# A minibinder on the helical face of a DUF4375 protein

The surface covered by this binder was a largely helical face of a DUF4375 domain-containing protein from Weeksellaceae. It combined exposed aromatic rings with an acidic patch and a stretch rich in asparagine and glutamine. The binder, a helical protein of 89 residues, laid its first helix across this face, flanked by its second and fourth.

Target sequence: MNNQELIEKTYLEATKGIKEDWFFSDIPYWYSYVVNLSKHLQVTYLTVVLENQVLNGGFHQYFANSYGQFAKETIDALIEIGAFKNQIS

Starting binder: SPQAEIIVIGAMLGVREIVLQIVQENPDDGKEELEKRVVKAVERVKKKNGYSDEEAEELKKDGLKTLDKLLENPESAFEAIFANFPAAQ

Predicted starting complex, target first:
């Protein structure tokens, strides 16, 4: 299994506990679920979400789809994988 | 308009993730039941974000197409969600 296939599989695993109604709820069930994921699931979910939303629609789209609620955890995830040290063109 | 098209494209990404959760949450539903759930979810997205009838119709078409892809090949769910966008690395 290559790294892309592992990332895709891990992302899908992370989504299995999310409920459709959470996208419309004023209670932060979605936030609470994501921050309680095991570290490898959380890091993968947040980085896939960031890349998909930002690269295709910019930061406006990331916030419009409510992914901005994870901004702090997303920064922490990038630090965990060393993205700030290894993101040199 | 170009601005309306950008907003609809971004909303499609959000709707596609909602469709994923509809399918994962309802494994015993048939296609017709799942289609009804997708249509209902798009109406909730329309209401929450104030989309026009025309914008909501485009969201519905894309959501139902995403549903068809997920049902046709469940093992390729990642591609069904992100087919027109770069995958996360």
């Amino acid at each position: 299994m290559n790294n892309q296939e592992l990332i895709e599989k891990t992302y899908l695993e992370a989504t299995k506990g999310i409920k459709e109604d959470w996208f419309f709820s004023d209670i932060p069930y979605w936030y609470s679920y994501v921050v309680n994921l095991s570290k490898h699931l959380q890091v993968t979910y947040l980085t896939v979400v960031l890349e998909n939303q930002v690269l295709n629609g910019g930061f406006h789209q990331y916030f419009a789809n409510s992914y901005g609620q994870f901004a702090k955890e997303t920064i922490d995830a990038l630090i965990e994988i060393g993205a700030f040290k290894n993101q040199i063109s | 308009s170009p601005q309306a098209e950008i907003i609809v494209i971004g909303a499609m990404l959000g709707v596609r993730e909602i469709v994923l959760q509809i399918v994962q949450e309802n494994p015993d539903d048939g296609k017709e039941e799942l289609e009804k759930r997708v249509v209902k979810a798009v109406e909730r997205v329309k209401k929450k974000n104030g989309y026009s009838d025309e914008e909501a119709e485009e969201l519905k078409k894309d959501g139902l197409k995403t549903l068809d892809k997920l049902l046709e090949n469940p093992e390729s769910a990642f591609e069904a969600i992100f087919a027109n966008f770069p995958a996360a690395q």

All structures, and all verdicts on whether binding rose, fell or held, came from computation rather than measurement. Each candidate was built on the working design, the best up to that point, and compared with it.

## The acidic patch

The first candidate carried R44S/K48M in the binder's second helix. R44 had formed salt bridges with target E20 and D21 and rested on F24, while K48 hydrogen-bonded to the backbone of target F23. The pair amounted to a downgrade in predicted binding and was dropped. No reliable bound structure emerged. Removing positive charge beside an acidic patch was a plausible cause, though the two changes could not be separated.

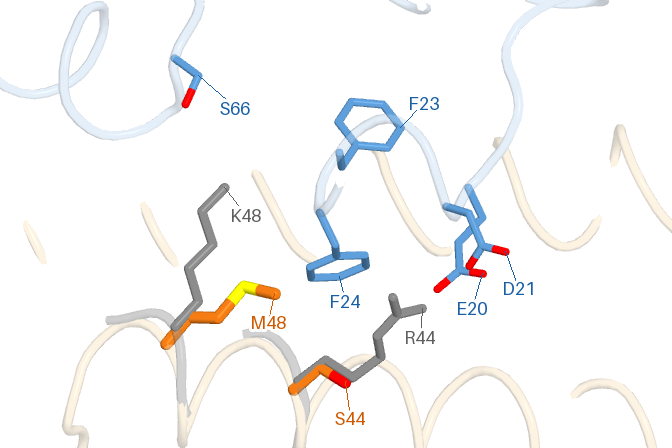
Binder R44S/K48M overlaid on the earlier pose near target E20, D21, F23 and F24, with old side chains gray, new ones orange and target residues blue. Here and below, any dashes link polar atoms that lie close in one sampled model; the text goes by what most predictions agree on, which may be fewer bonds.

R44N altered the same salt-bridging arginine alone. As a result, predicted affinity decreased, and R44 stayed. The binding mode was again uncertain. Asparagine, like serine, is short and neutral, which suggested that the site called for arginine's reach and charge.

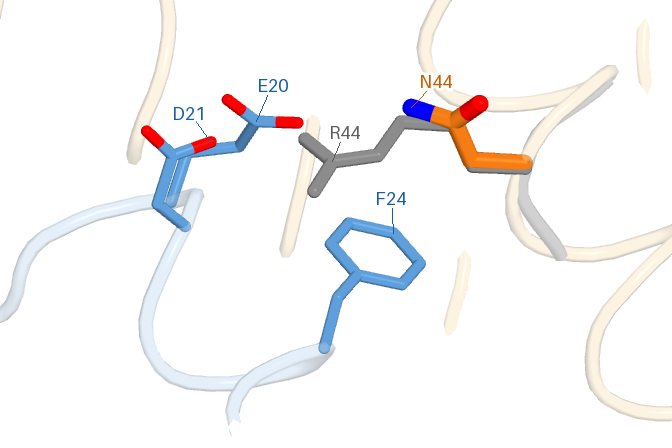
Binder R44N overlaid on the earlier pose beside target E20, D21 and F24.

## The tyrosines and the binder's tail

In E17Y/F85L, the binder exchanged a first-helix glutamate that hydrogen-bonded to and lay against target Y67, along with a tail phenylalanine that touched target N56. Judged against the working design, its modelled hold was looser, and it was set aside. It had no dependable placement. A bulky ring may have fitted poorly where a carboxylate had met a tyrosine, but F85L could also have contributed.

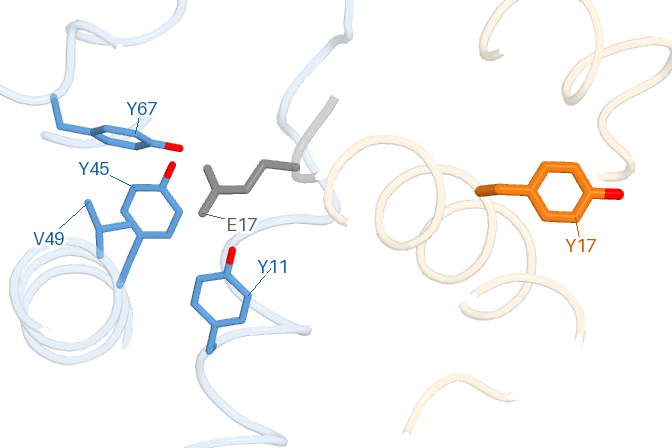
Binder E17Y overlaid on the earlier pose among target Y11, Y45, V49 and Y67.

V45E/A87M replaced a second-helix valine that rested on target F24 and a tail alanine with no lasting contact. These changes roughly preserved predicted binding and were not adopted. The binder took a different pose, in which E45 had no steady partner and M87 met target F84, so the tie said little about either position in the original arrangement.

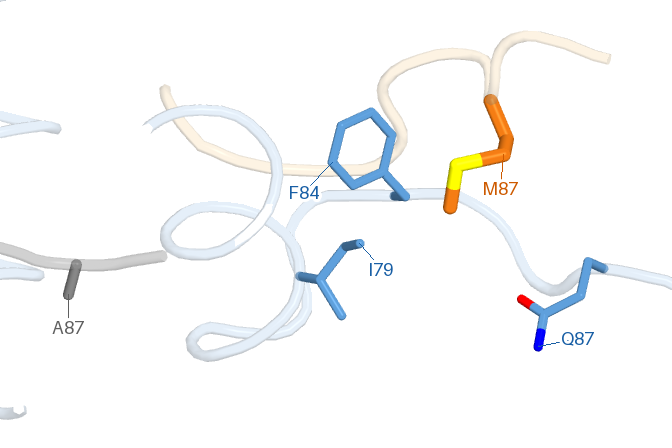
Binder A87M near target I79, F84 and Q87, with the old binder overlaid on the new pose.

F85N removed the tail ring that lay against target N56. It counted as an upgrade to predicted binding and entered the working design. N85 made no persistent contact. Elsewhere, binder Q21 gained a hydrogen bond to the backbone of target T15, while binder G10 lost its bond to target N65 and binder R44 its salt bridge to E20. A polar residue may have suited an exposed tail, but the contacts did not clearly explain the gain.

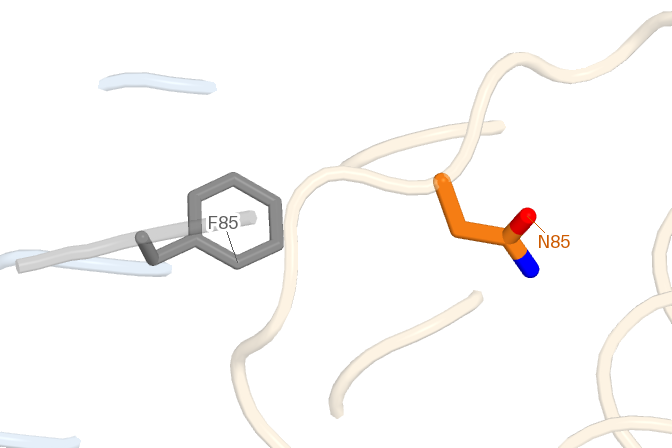
Binder F85N, with the old binder overlaid on the new pose and no target residue near enough to draw.

## Around the target's loop and the neighbouring helices

I9L/Q21T changed two first-helix residues. Binder I9 had touched target N56, and Q21 had bonded to the T15 backbone while lying against target I18, E20 and F23. Predicted affinity held about level, and neither change was kept. L9 lost steady contact, and T21 retained the packing, adding target K19, but not the hydrogen bond. Binder G10 regained its bond to N65 as binder E17 stopped packing against Y67, so gains and losses may have cancelled.

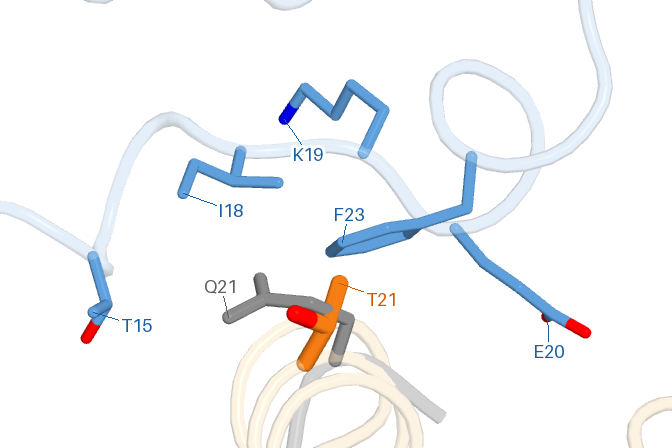
Binder Q21T beside target T15, I18, K19, E20 and F23.

Q21R put a longer, charged side chain in place of that same loop-binding glutamine. Its modelled hold was far looser, and the working design kept Q21. No trustworthy complex was obtained, leaving no contacts to explain why arginine fared so poorly in this setting.

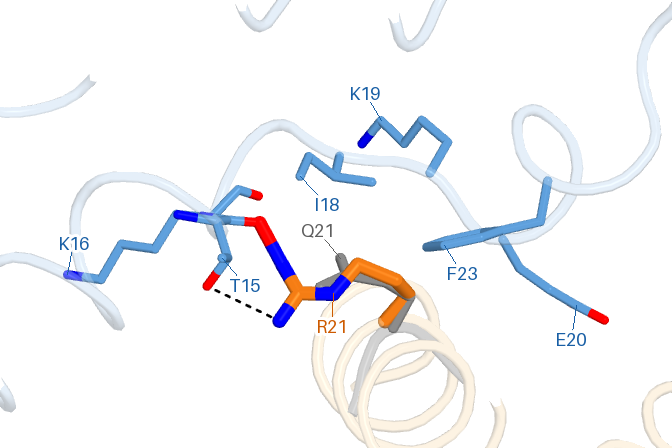
Binder Q21R beside target T15, K16, I18, E20 and F23.

F78Y added a hydroxyl to a fourth-helix ring that rested on target E8 and Y11. The change preserved predicted binding, more or less, and was not taken up. Y78 kept those neighbours and also reached target L12 and V48. The ring probably did the useful work in both versions.

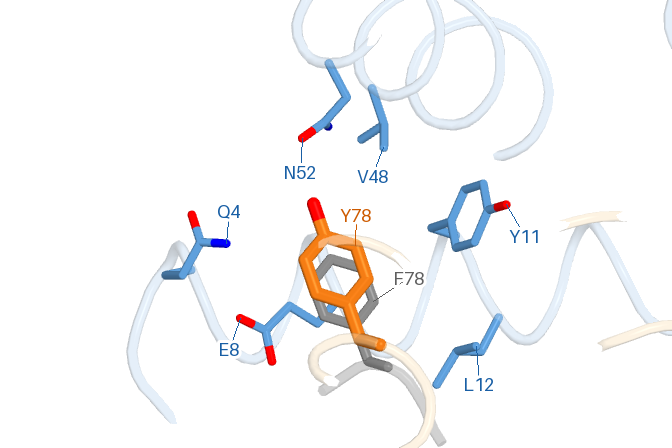
Binder F78Y among target E8, Y11, L12 and V48.

I18W/Q21E altered the binder isoleucine seated on target F23 and F24, together with the glutamine bonded to the T15 backbone. This was a severe downgrade to predicted binding and was discarded. The complex could not be modelled with confidence. Tryptophan may have crowded the rings, or glutamate may have been repelled by target E20.

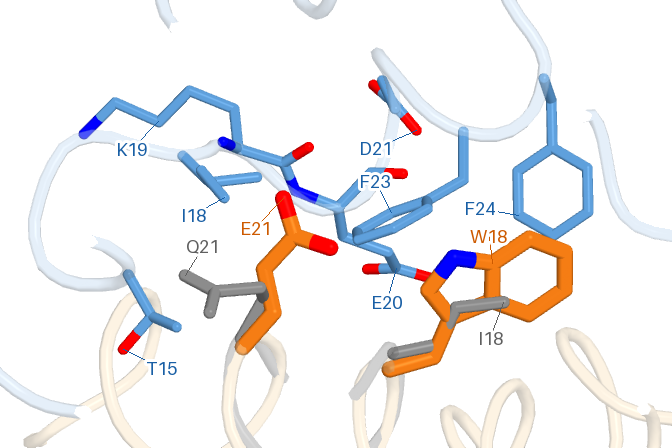
Binder I18W/Q21E overlaid on the earlier pose near target T15, E20, D21, F23 and F24.

I18L made a subtler change to the binder's contact with F23 and F24. Predicted affinity decreased, so isoleucine remained. L18 still met both rings and also target E20, but binder Q21 lost its hydrogen bond to T15. Because the two side chains are isomers, shape was the likely issue: different branching may have shifted how the helix sat.

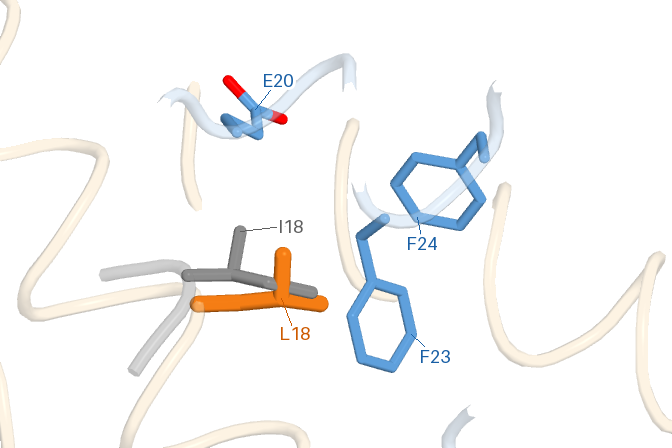
Binder I18L against target E20, F23 and F24.

## Along the binder's first helix

I9M/I22L replaced binder isoleucines that touched target N56 and E20, respectively. The candidate's computed grip was much looser than the working design's, and it went no further. With no credible pose, neither change could be singled out.

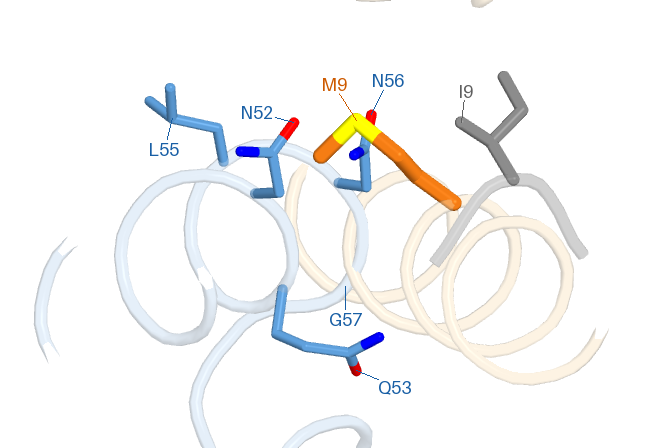
Binder I9M overlaid on the earlier pose near target N52, Q53, N56 and G57.

I7Y/A77Y introduced rings at binder I7, which only grazed target Q61, and at A77, which sat against target L12 from the fourth helix. Together they sharply loosened predicted binding and were rejected. No settled arrangement was found. Crowding at the small alanine's site was one possible, untested explanation.

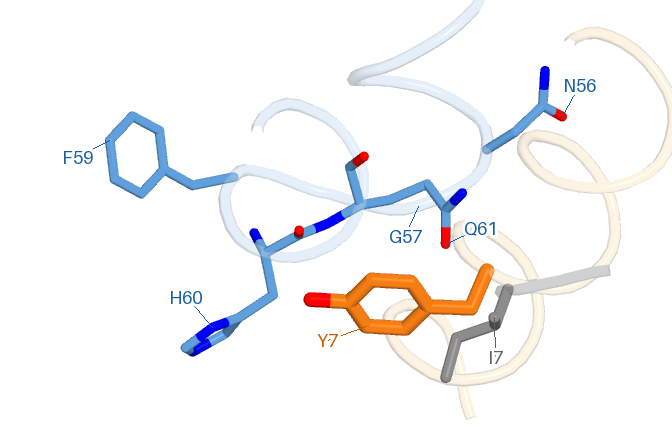
Binder I7Y overlaid on the earlier pose near target N56, H60 and Q61.

G10P/G14L replaced two binder glycines a helical turn apart. In the working design, G10 made a backbone hydrogen bond to target Q53, and G14 scarcely reached Q53 and Y67. The pair was a major upgrade to predicted binding and was carried forward. L14 nestled against target F23, N65 and Y67, and the P10 backbone bonded to N65. Binder I9 and L13 lost contact with target N56 and N52, respectively, and Q21 lost its T15 bond. Leucine probably filled a gap between aromatic rings, and replacing glycines may have stiffened the backbone, but neither change was tested alone.

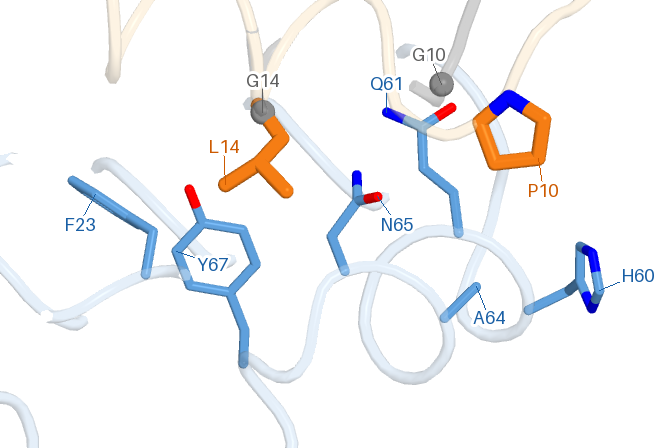
Binder G10P/G14L near target F23, Q61, N65 and Y67, with the old binder overlaid on the new pose.

I18L/E25F came next. Binder I18 then touched target E20, F23 and F24, while E25 lay against target K19 and hydrogen-bonded to the E20 backbone. Predicted affinity fell steeply, and both changes were abandoned. The pose was unresolved. Leucine had already been unfavorable alone, and phenylalanine could not supply the glutamate's side-chain hydrogen bond, which may have deepened the loss.

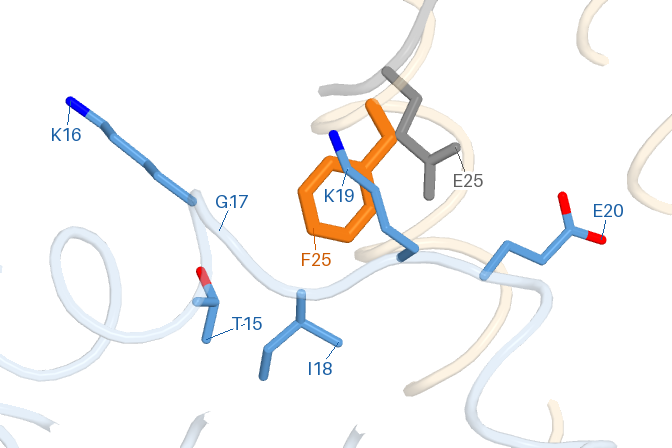
Binder E25F overlaid on the earlier pose beside target K16, I18, K19 and E20.

Q21R/K69L combined a change at the binder glutamine, now simply resting on target I18, E20 and F23, with one at a third-helix lysine that had no steady contact. The modelled hold was firmer, and both changes joined the working design. R21 hydrogen-bonded to the backbones of target T15, K16 and I18, while L69 stayed off the interface. Binder I9 regained target N56 and L13 moved from N56 toward V49 and N52, as binder L14 and L20 lost N65 and T15, respectively. Arginine suits backbone carbonyls, yet it had fared badly here before. G10P/G14L may have positioned it better, or K69L may have helped indirectly.

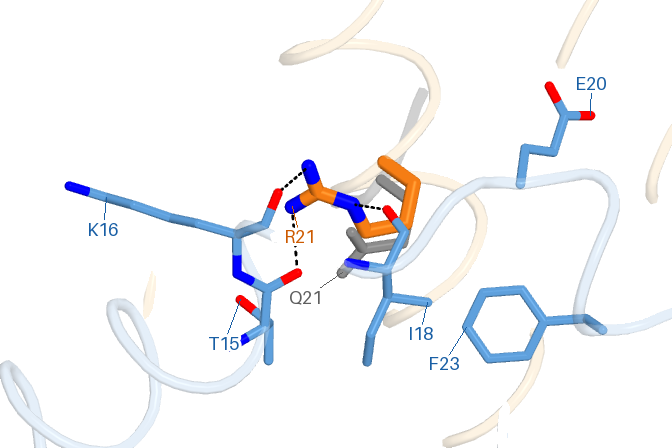
Binder Q21R beside target T15, K16, I18, E20 and F23.

P10M exchanged the binder proline, which by then bonded through its backbone to target Q53 and touched Q61. The change loosened predicted binding, and proline was retained. M10 kept the hydrogen bond and spread over target Q53, N56, G57, Q61 and Y62, while binder I6 reached G57. The wider contact did not explain the decline; proline's compact rigidity may have mattered more.

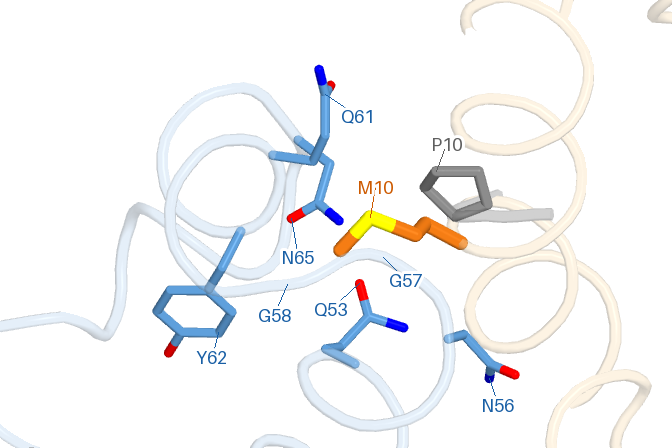
Binder P10M near target Q53, N56, G57, Q61 and Y62.

## The whole interface

The best design carried G10P/G14L/Q21R/K69L/F85N. It was predicted to bind far better than the starting binder, with a confidently modelled interface.

Final binder: SPQAEIIVIPAMLLVREIVLRIVQENPDDGKEELEKRVVKAVERVKKKNGYSDEEAEELKKDGLKTLDLLLENPESAFEAIFANNPAAQ

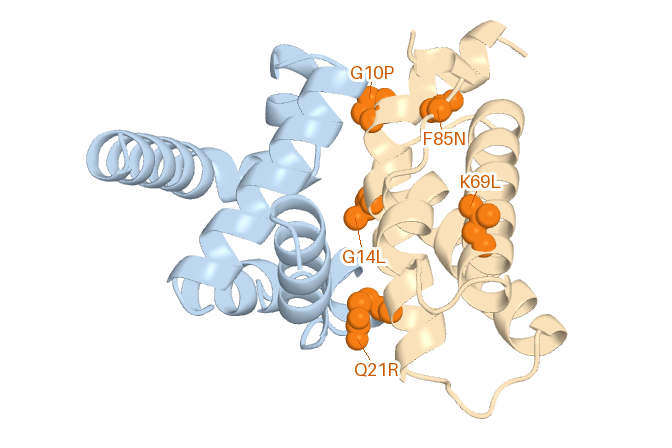
The final complex, with the target pale blue, the binder pale orange and side chains differing from the start as orange spheres.

The predictions favored a first helix that fitted nonpolar side chains against the target's rings: binder L13 by V49 and Y67, L14 against F23, W30 and Y67, and I18 on F23 and F24. A compact P10 sat by target Q53 and Q61. From the fourth helix, binder F78 and F82 covered target Y11 and V48, with tyrosine tolerated at 78.

The favored polar groups each had a partner. Binder E17 hydrogen-bonded to target Y11, Y45 and Y67, R44 paired with D21, and E25 and K48 bonded to the backbone at E20 and F23, respectively. Arginine at binder position 21 engaged the target's loop backbone, but was favored only alongside P10, L14 and L69. At binder position 85, asparagine was preferred to phenylalanine.

The predictions argued against a short, neutral residue at binder position 44, leucine at 18 and methionine at 10. They also cautioned against new aromatic rings at 7, 17, 18, 25 and 77, although those were tried only in combination with another change.